# Side-chain swaps in a minibinder against a WbqC family protein

The target is a WbqC family protein from Cytophagales.

Target sequence: MEKYHVGQLSQAIRIELHYLPSLTYFTALLPFDTVWLEAAEHYGKQSYRNRCYVLTANGIDRLTVPVLNGTHKQLIREVRIDDRQAWPDRHWRCLVTAYSKAPFFEYYADELELVFRKKWVFLIDLNLELLTLCLKWLGWQKTLLLTETFERQLSREVLDAHAQINARGNIQNGRFYHPVSYLQNFGNVFVPDLSILDLIFCQGNRASDVLKQSLIQ

Starting binder: DEEEERRLRRLVRALEILLNYAERNGILPDLVRIAREKLRSGELNLEEIRDYFREFERDSGGRDIRIIIII

Computed backbone of the complex, before any changes:
């Protein structure tokens, strides 16, 4: 599918919600004023919809939001978080352990902790709140439009990125993202394409500039 | 003000996408028609566009539409 548009025609991108999305996800969003969030897709287990990747002292770690009935066919907007597991405390402790010494963690920690303290019933509501928070931290002025009917025909002003960003390290990510290194909290070899939190905690207000440099085209 | 003009252009684009979606799905057809007429005339300001967004959120039949304006 062609991603290029004649002139400067693309005004919006259609994409699904991810949990604490990757740098690829945010570079894909960067050029667009409007993000059309797809809530009528089917849930895909073992995906960015409920998992993200962070850098710890022991290497890359994965945070997974547990969901109810994850093996069943269901719409993403119907997916309920499994609140019988103490996942918010586990995720928050992992982030504190991994990032408490990162240069900018303290500026974001209180707001992020409050999100993990809320009771979340639906996965999309969690992901939407976290996306909104990350966009605010990046200083990006976007409009998010969330609708509940899957549109099969998109006008040419809308780039369709639905299901295009599927896994860390996938060659297809290079359609959106060119890695630009930045100092990370652990290691001496740059680990690309982690959760946006890695970039925000390590670079603070410079995170937006790193993403701009990472933009393809 | 350049920033206010950019915000207006951004919200107009989002409104156009919303109106196309609403029309295709039969949501609030009278409101869609009125909003399109205002858009075509160039008479919309930021406050009026935000009012349309609120109308669509309120009257769309529950949870069908959410619009979040970042900053």

All structures and effects on binding described here were computed, not measured in an experiment.

## The loop and strand

The first trial made the swap D64R in the binder's loop, where D64 hydrogen-bonded backbone to backbone with target E148 while holding a like charge near it. Predicted affinity was higher. R64 kept a backbone hydrogen bond and packed against E148, and relief of charge repulsion probably explained the gain. This design became the reference, the best so far.

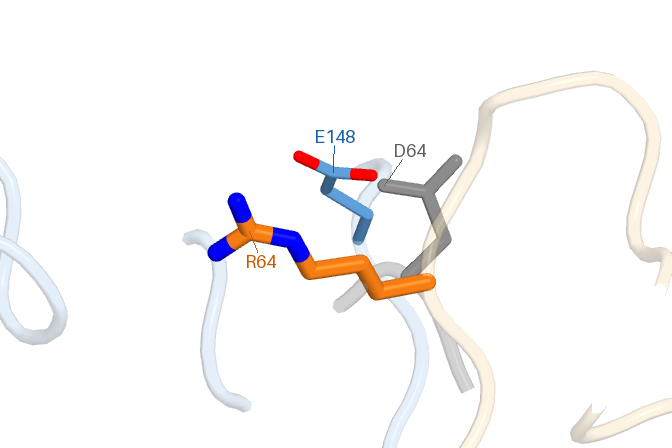
D64R beside target E148, with the old side chain gray, the new one orange and target residues blue. Only one of the repeated predictions is pictured each time, with dashes for its possible hydrogen bonds; a bond that most other predictions lack is treated as absent in the text.

Next came E3Q+I68M. E3, in the binder's first helix, only grazed target Q141, while strand residue I68 packed against target L128 and L144. The pair was predicted to destabilize the complex. Q3 found no lasting partner, and M68 kept the backbone bond to L144 but shifted its packing to L128 and T132. Isoleucine's strand-friendly branching may have mattered, though neither swap was tried alone.

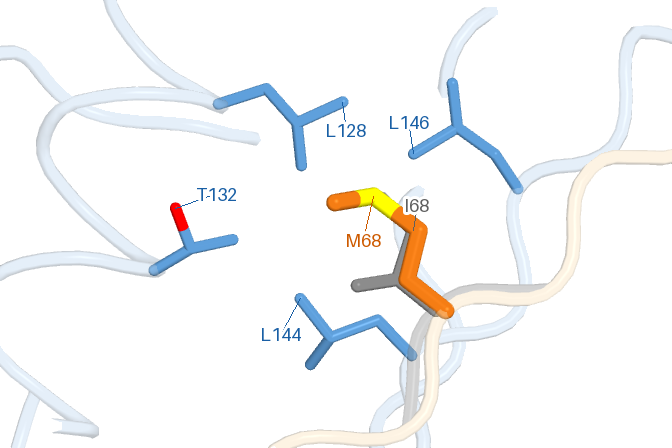
I68M with target L128, T132, L144 and L146.

N20A+I70Y replaced a helix residue hydrogen-bonded to target E157 and a tail residue nestled among target T132, L135, K142 and L144. Computed binding went down. A20 lost the hydrogen bond, and Y70 left T132 and L144 to reach K136, W140 and Q141, perhaps because the ring did not fit where isoleucine had sat.

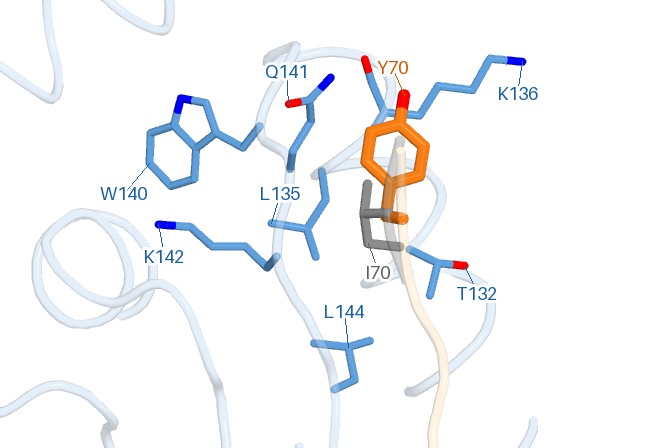
I70Y among target T132, L135, K136, W140 and L144.

E3D+I68L revisited the binder's light touch on target Q141 and its packing against L128 and L144. Predicted affinity was far lower, and the binder could not be placed reliably. Leucine is as hydrophobic as isoleucine, so shape may have counted at 68, but E3D could also have contributed.

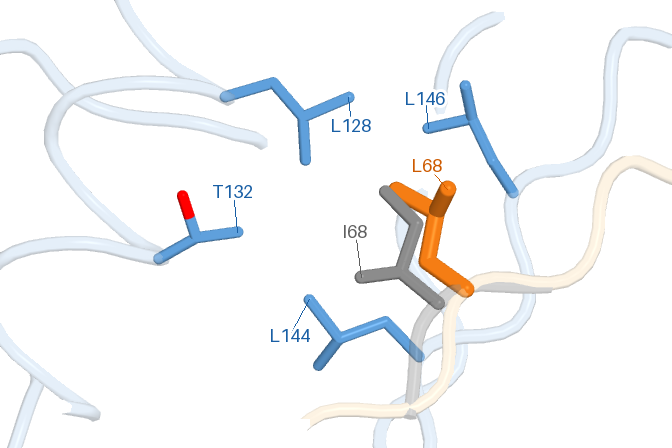
I68L with target L128, T132, L144 and L146.

## The first helix and the neighboring strand

In R6Q+A14F+I67V, binder R6 had no regular target partner, A14 sat against target T143, and I67 brushed T143 through L145. Computed binding dropped sharply. No dependable binding mode emerged; a phenyl ring in alanine's small space was a plausible cause, though not an isolated one.

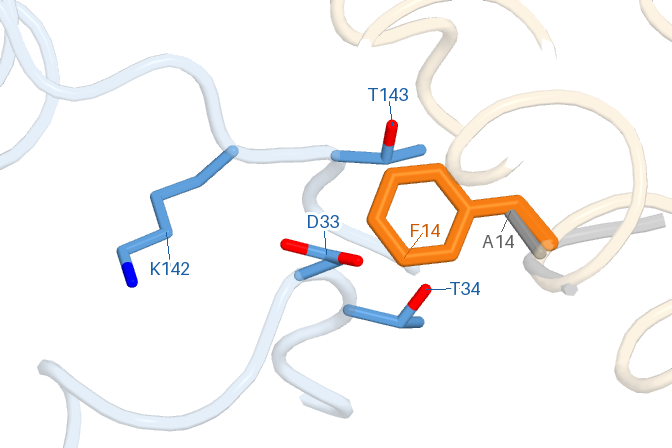
A14F, laid onto the earlier design's pose, near target D33, T34, K142 and T143.

The following trial combined R10K+V12E+I67V. Binder R10 lay against target D33 and hydrogen-bonded to Q141, V12 had no steady target contact, and I67 was again marginal. This set was predicted to stabilize the complex and became the reference. K10 gave up Q141 for a salt bridge with D33, a possible source of the gain, while E12 and V67 made no notable contacts. I67V was thus tolerable here, which cast suspicion on its companions in the previous trial.

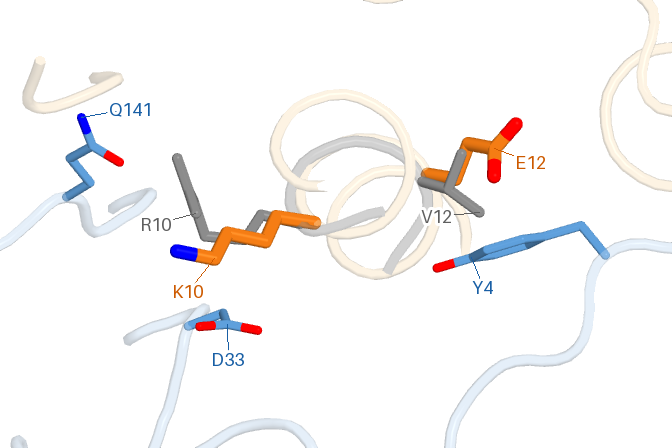
R10K and V12E with target Y4, D33 and Q141.

E16Y+R66H changed a helix residue that skimmed target Y4 and a strand residue that packed against target L146 and paired with its backbone. Predicted affinity was much lower. Y16 settled against target E157 and H66 kept both interactions with L146, so the contacts did not explain the loss.

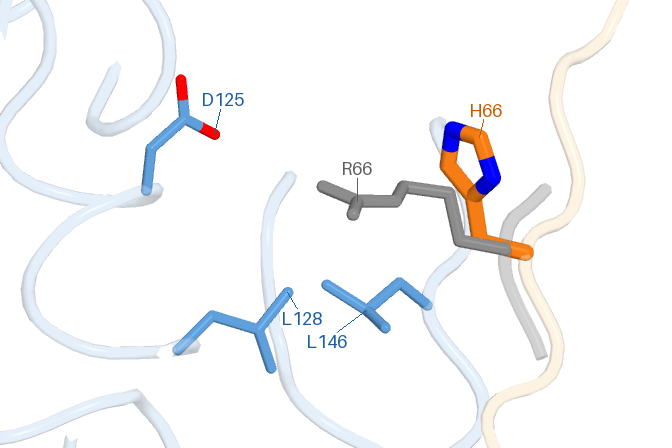
R66H near target D125, L128 and L146.

## Around target residues 146 to 151

N25K+I69V came next. Binder N25, late in the first helix, touched target T149 and hydrogen-bonded to E151; strand residue I69 hardly met K142 and T143. Computed binding went up, and both swaps joined the reference. K25 formed a salt bridge with E151 and a hydrogen bond to T149, while V69 stayed peripheral. Charge pairing was the likelier explanation, although the swaps were not separated.

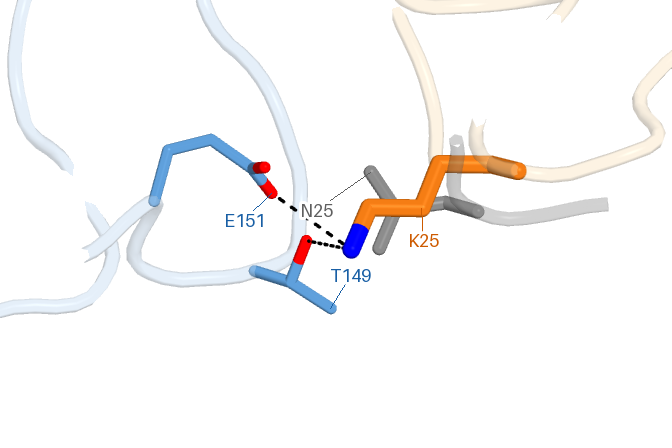
N25K with target T149 and E151.

Y21R+R64S altered binder Y21, which packed against target W36, T147 and E151 and hydrogen-bonded to T149, along with R64, the backbone partner of E148. The combination was predicted to destabilize the complex severely. The model found no convincing arrangement. Losing the aromatic ring beside W36 may have hurt, as may losing a positive charge near E148.

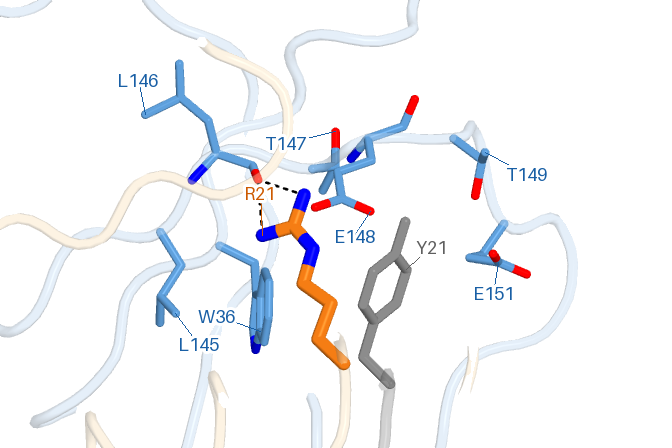
Y21R with target W36, T147, T149 and E151.

R66Y, on its own, replaced the binder arginine lying along target L146. Predicted affinity fell steeply, leaving no trustworthy pose. Together with the histidine variant, this suggested that the site suited a long, flexible, positive side chain better than a ring.

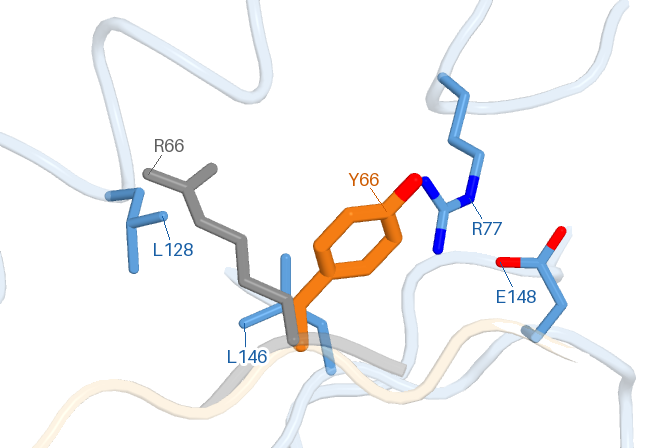
R66Y near target R77, L128, L146 and E148.

## The helical face and the binder's tail

Another single swap, R7I, changed a binder helix residue in faint contact with target Q141. Computed binding decreased. I7 touched Q141 just as faintly, and the distant salt bridge between binder R63 and target E148 disappeared. The local contacts offered no clear reason.

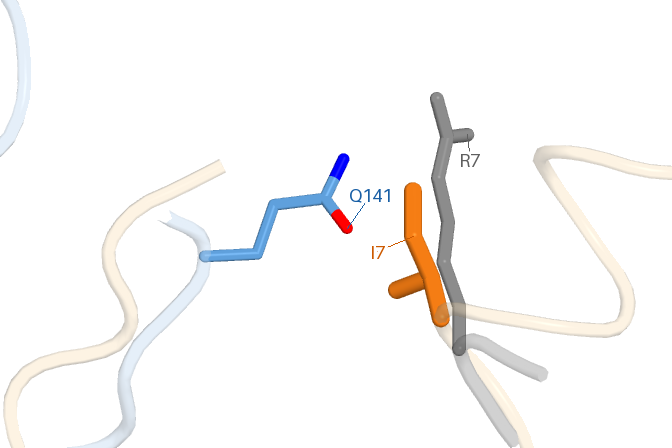
R7I beside target Q141.

L18M+F53Y+R66Y involved binder L18, which grazed target L145, F53, which rested on T143 from the third helix, and R66 on L146. Predicted affinity was far lower, with no reliable placement. R66Y had done as much alone, so little could be inferred about the other swaps.

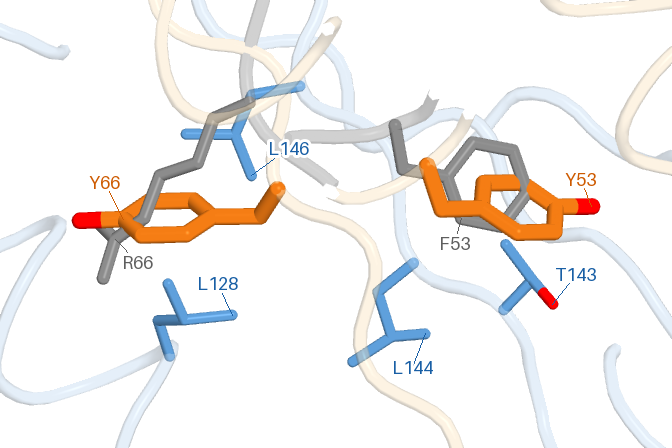
R66Y and F53Y with target L128, T143, L144 and L146.

R7L+R13W+I17H lay along the first helix. Binder R7 brushed target Q141, R13 touched Q11 and formed a salt bridge with D33, and I17 packed against T34 and W36. These swaps were predicted to destabilize the complex substantially. L7 lost contact, W13 traded its partners for target Y4, and H17 kept its neighbors and added target A12. Binder R63 again lost its salt bridge. Removing the charge opposite D33 and making position 17 more polar could both have been costly.

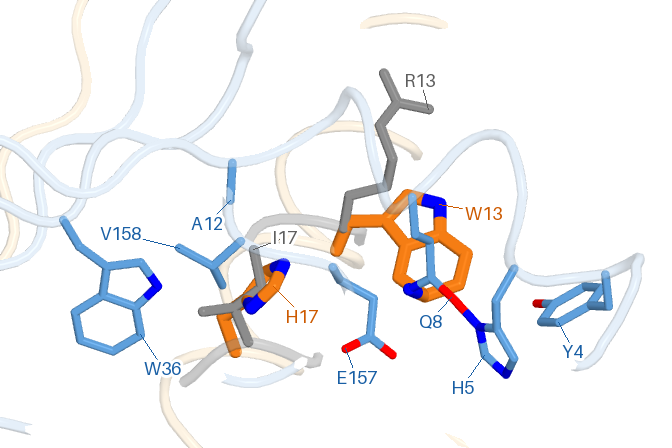
I17H and R13W with target Y4, A12, W36 and E157.

I70R tested the binder's tail, where isoleucine contacted target T132, L135, K142 and L144. Computed binding went down a long way. R70 only skimmed Q141 and K142, losing both the packing and the backbone bond to K142, and binder R63's salt bridge went too. A charged side chain apparently suited this hydrophobic patch, bordered by lysines, poorly.

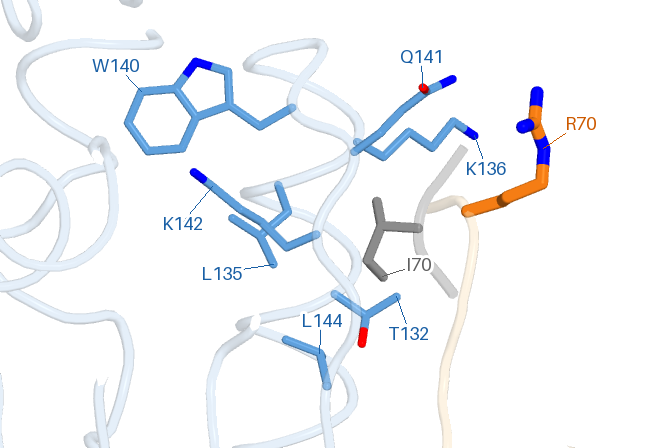
I70R among target T132, L135, K136, K142 and L144.

I17D+R63K+I70V changed the binder residues packed on target T34 and W36, salt-bridged to E148, and seated by L135, respectively. Predicted affinity was much lower. D17 and K63 barely reached their partners, and V70 held L135 and L144 but no longer T132. Binder R66 gained a salt bridge with target D125, which evidently did not compensate. Any of the weakened sites could have been responsible.

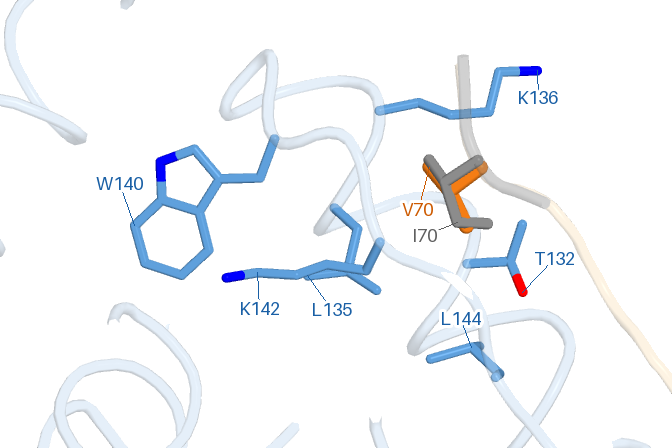
I70V with target T132, L135, K142 and L144.

R13K+Y21F+K25R altered the binder's salt bridge to target D33, the ring beside W36, and the lysine facing T149 and E151. Computed binding dropped heavily. K13 lost the D33 bridge, and both F21 and R25 lost their hydrogen bonds to T149, although the ring packing and E151 bridge survived. These conservative swaps seemed to have sacrificed precise polar geometry.

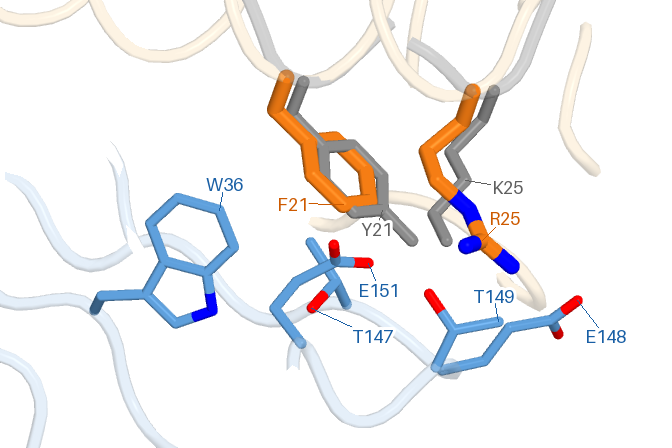
Y21F and K25R with target W36, T147, T149 and E151.

## The interface as a whole

The best design carried R10K+V12E+N25K+D64R+I67V+I69V. It had a confidently modelled interface and a far higher predicted affinity than the starting binder.

Final binder: DEEEERRLRKLERALEILLNYAERKGILPDLVRIAREKLRSGELNLEEIRDYFREFERDSGGRRIRVIVII

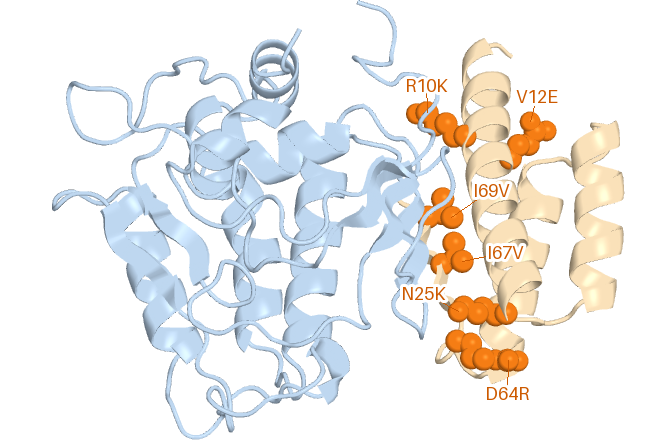
The final complex, with the target pale blue, the binder pale orange and the changed side chains as orange spheres.

The predictions favored a binder whose residues 64, 66, 68 and 70 paired backbones with target E148, L146, L144 and K142. Along that stretch they preferred arginine at 66 and isoleucine at 68 and 70, the isoleucines covering the hydrophobic surface around target L128, L135 and L144.

In the helices, the favored arrangement had small A14 and aromatic F53 against target T143, hydrophobic I17 beside W36, and Y21 offering a ring to W36 and a hydroxyl to T149. Positive binder residues faced the target's acids: K10 and R13 at D33, R24 and K25 at E151, and R63 and R64 at E148.

The clearest things to avoid, each supported by a single swap, were an acid at binder position 64, tyrosine at 66, arginine at 70 and isoleucine at 7. Grouped swaps also argued, less firmly, against bulk at 14, polarity at 17, and even conservative replacements of R13, Y21 or I68.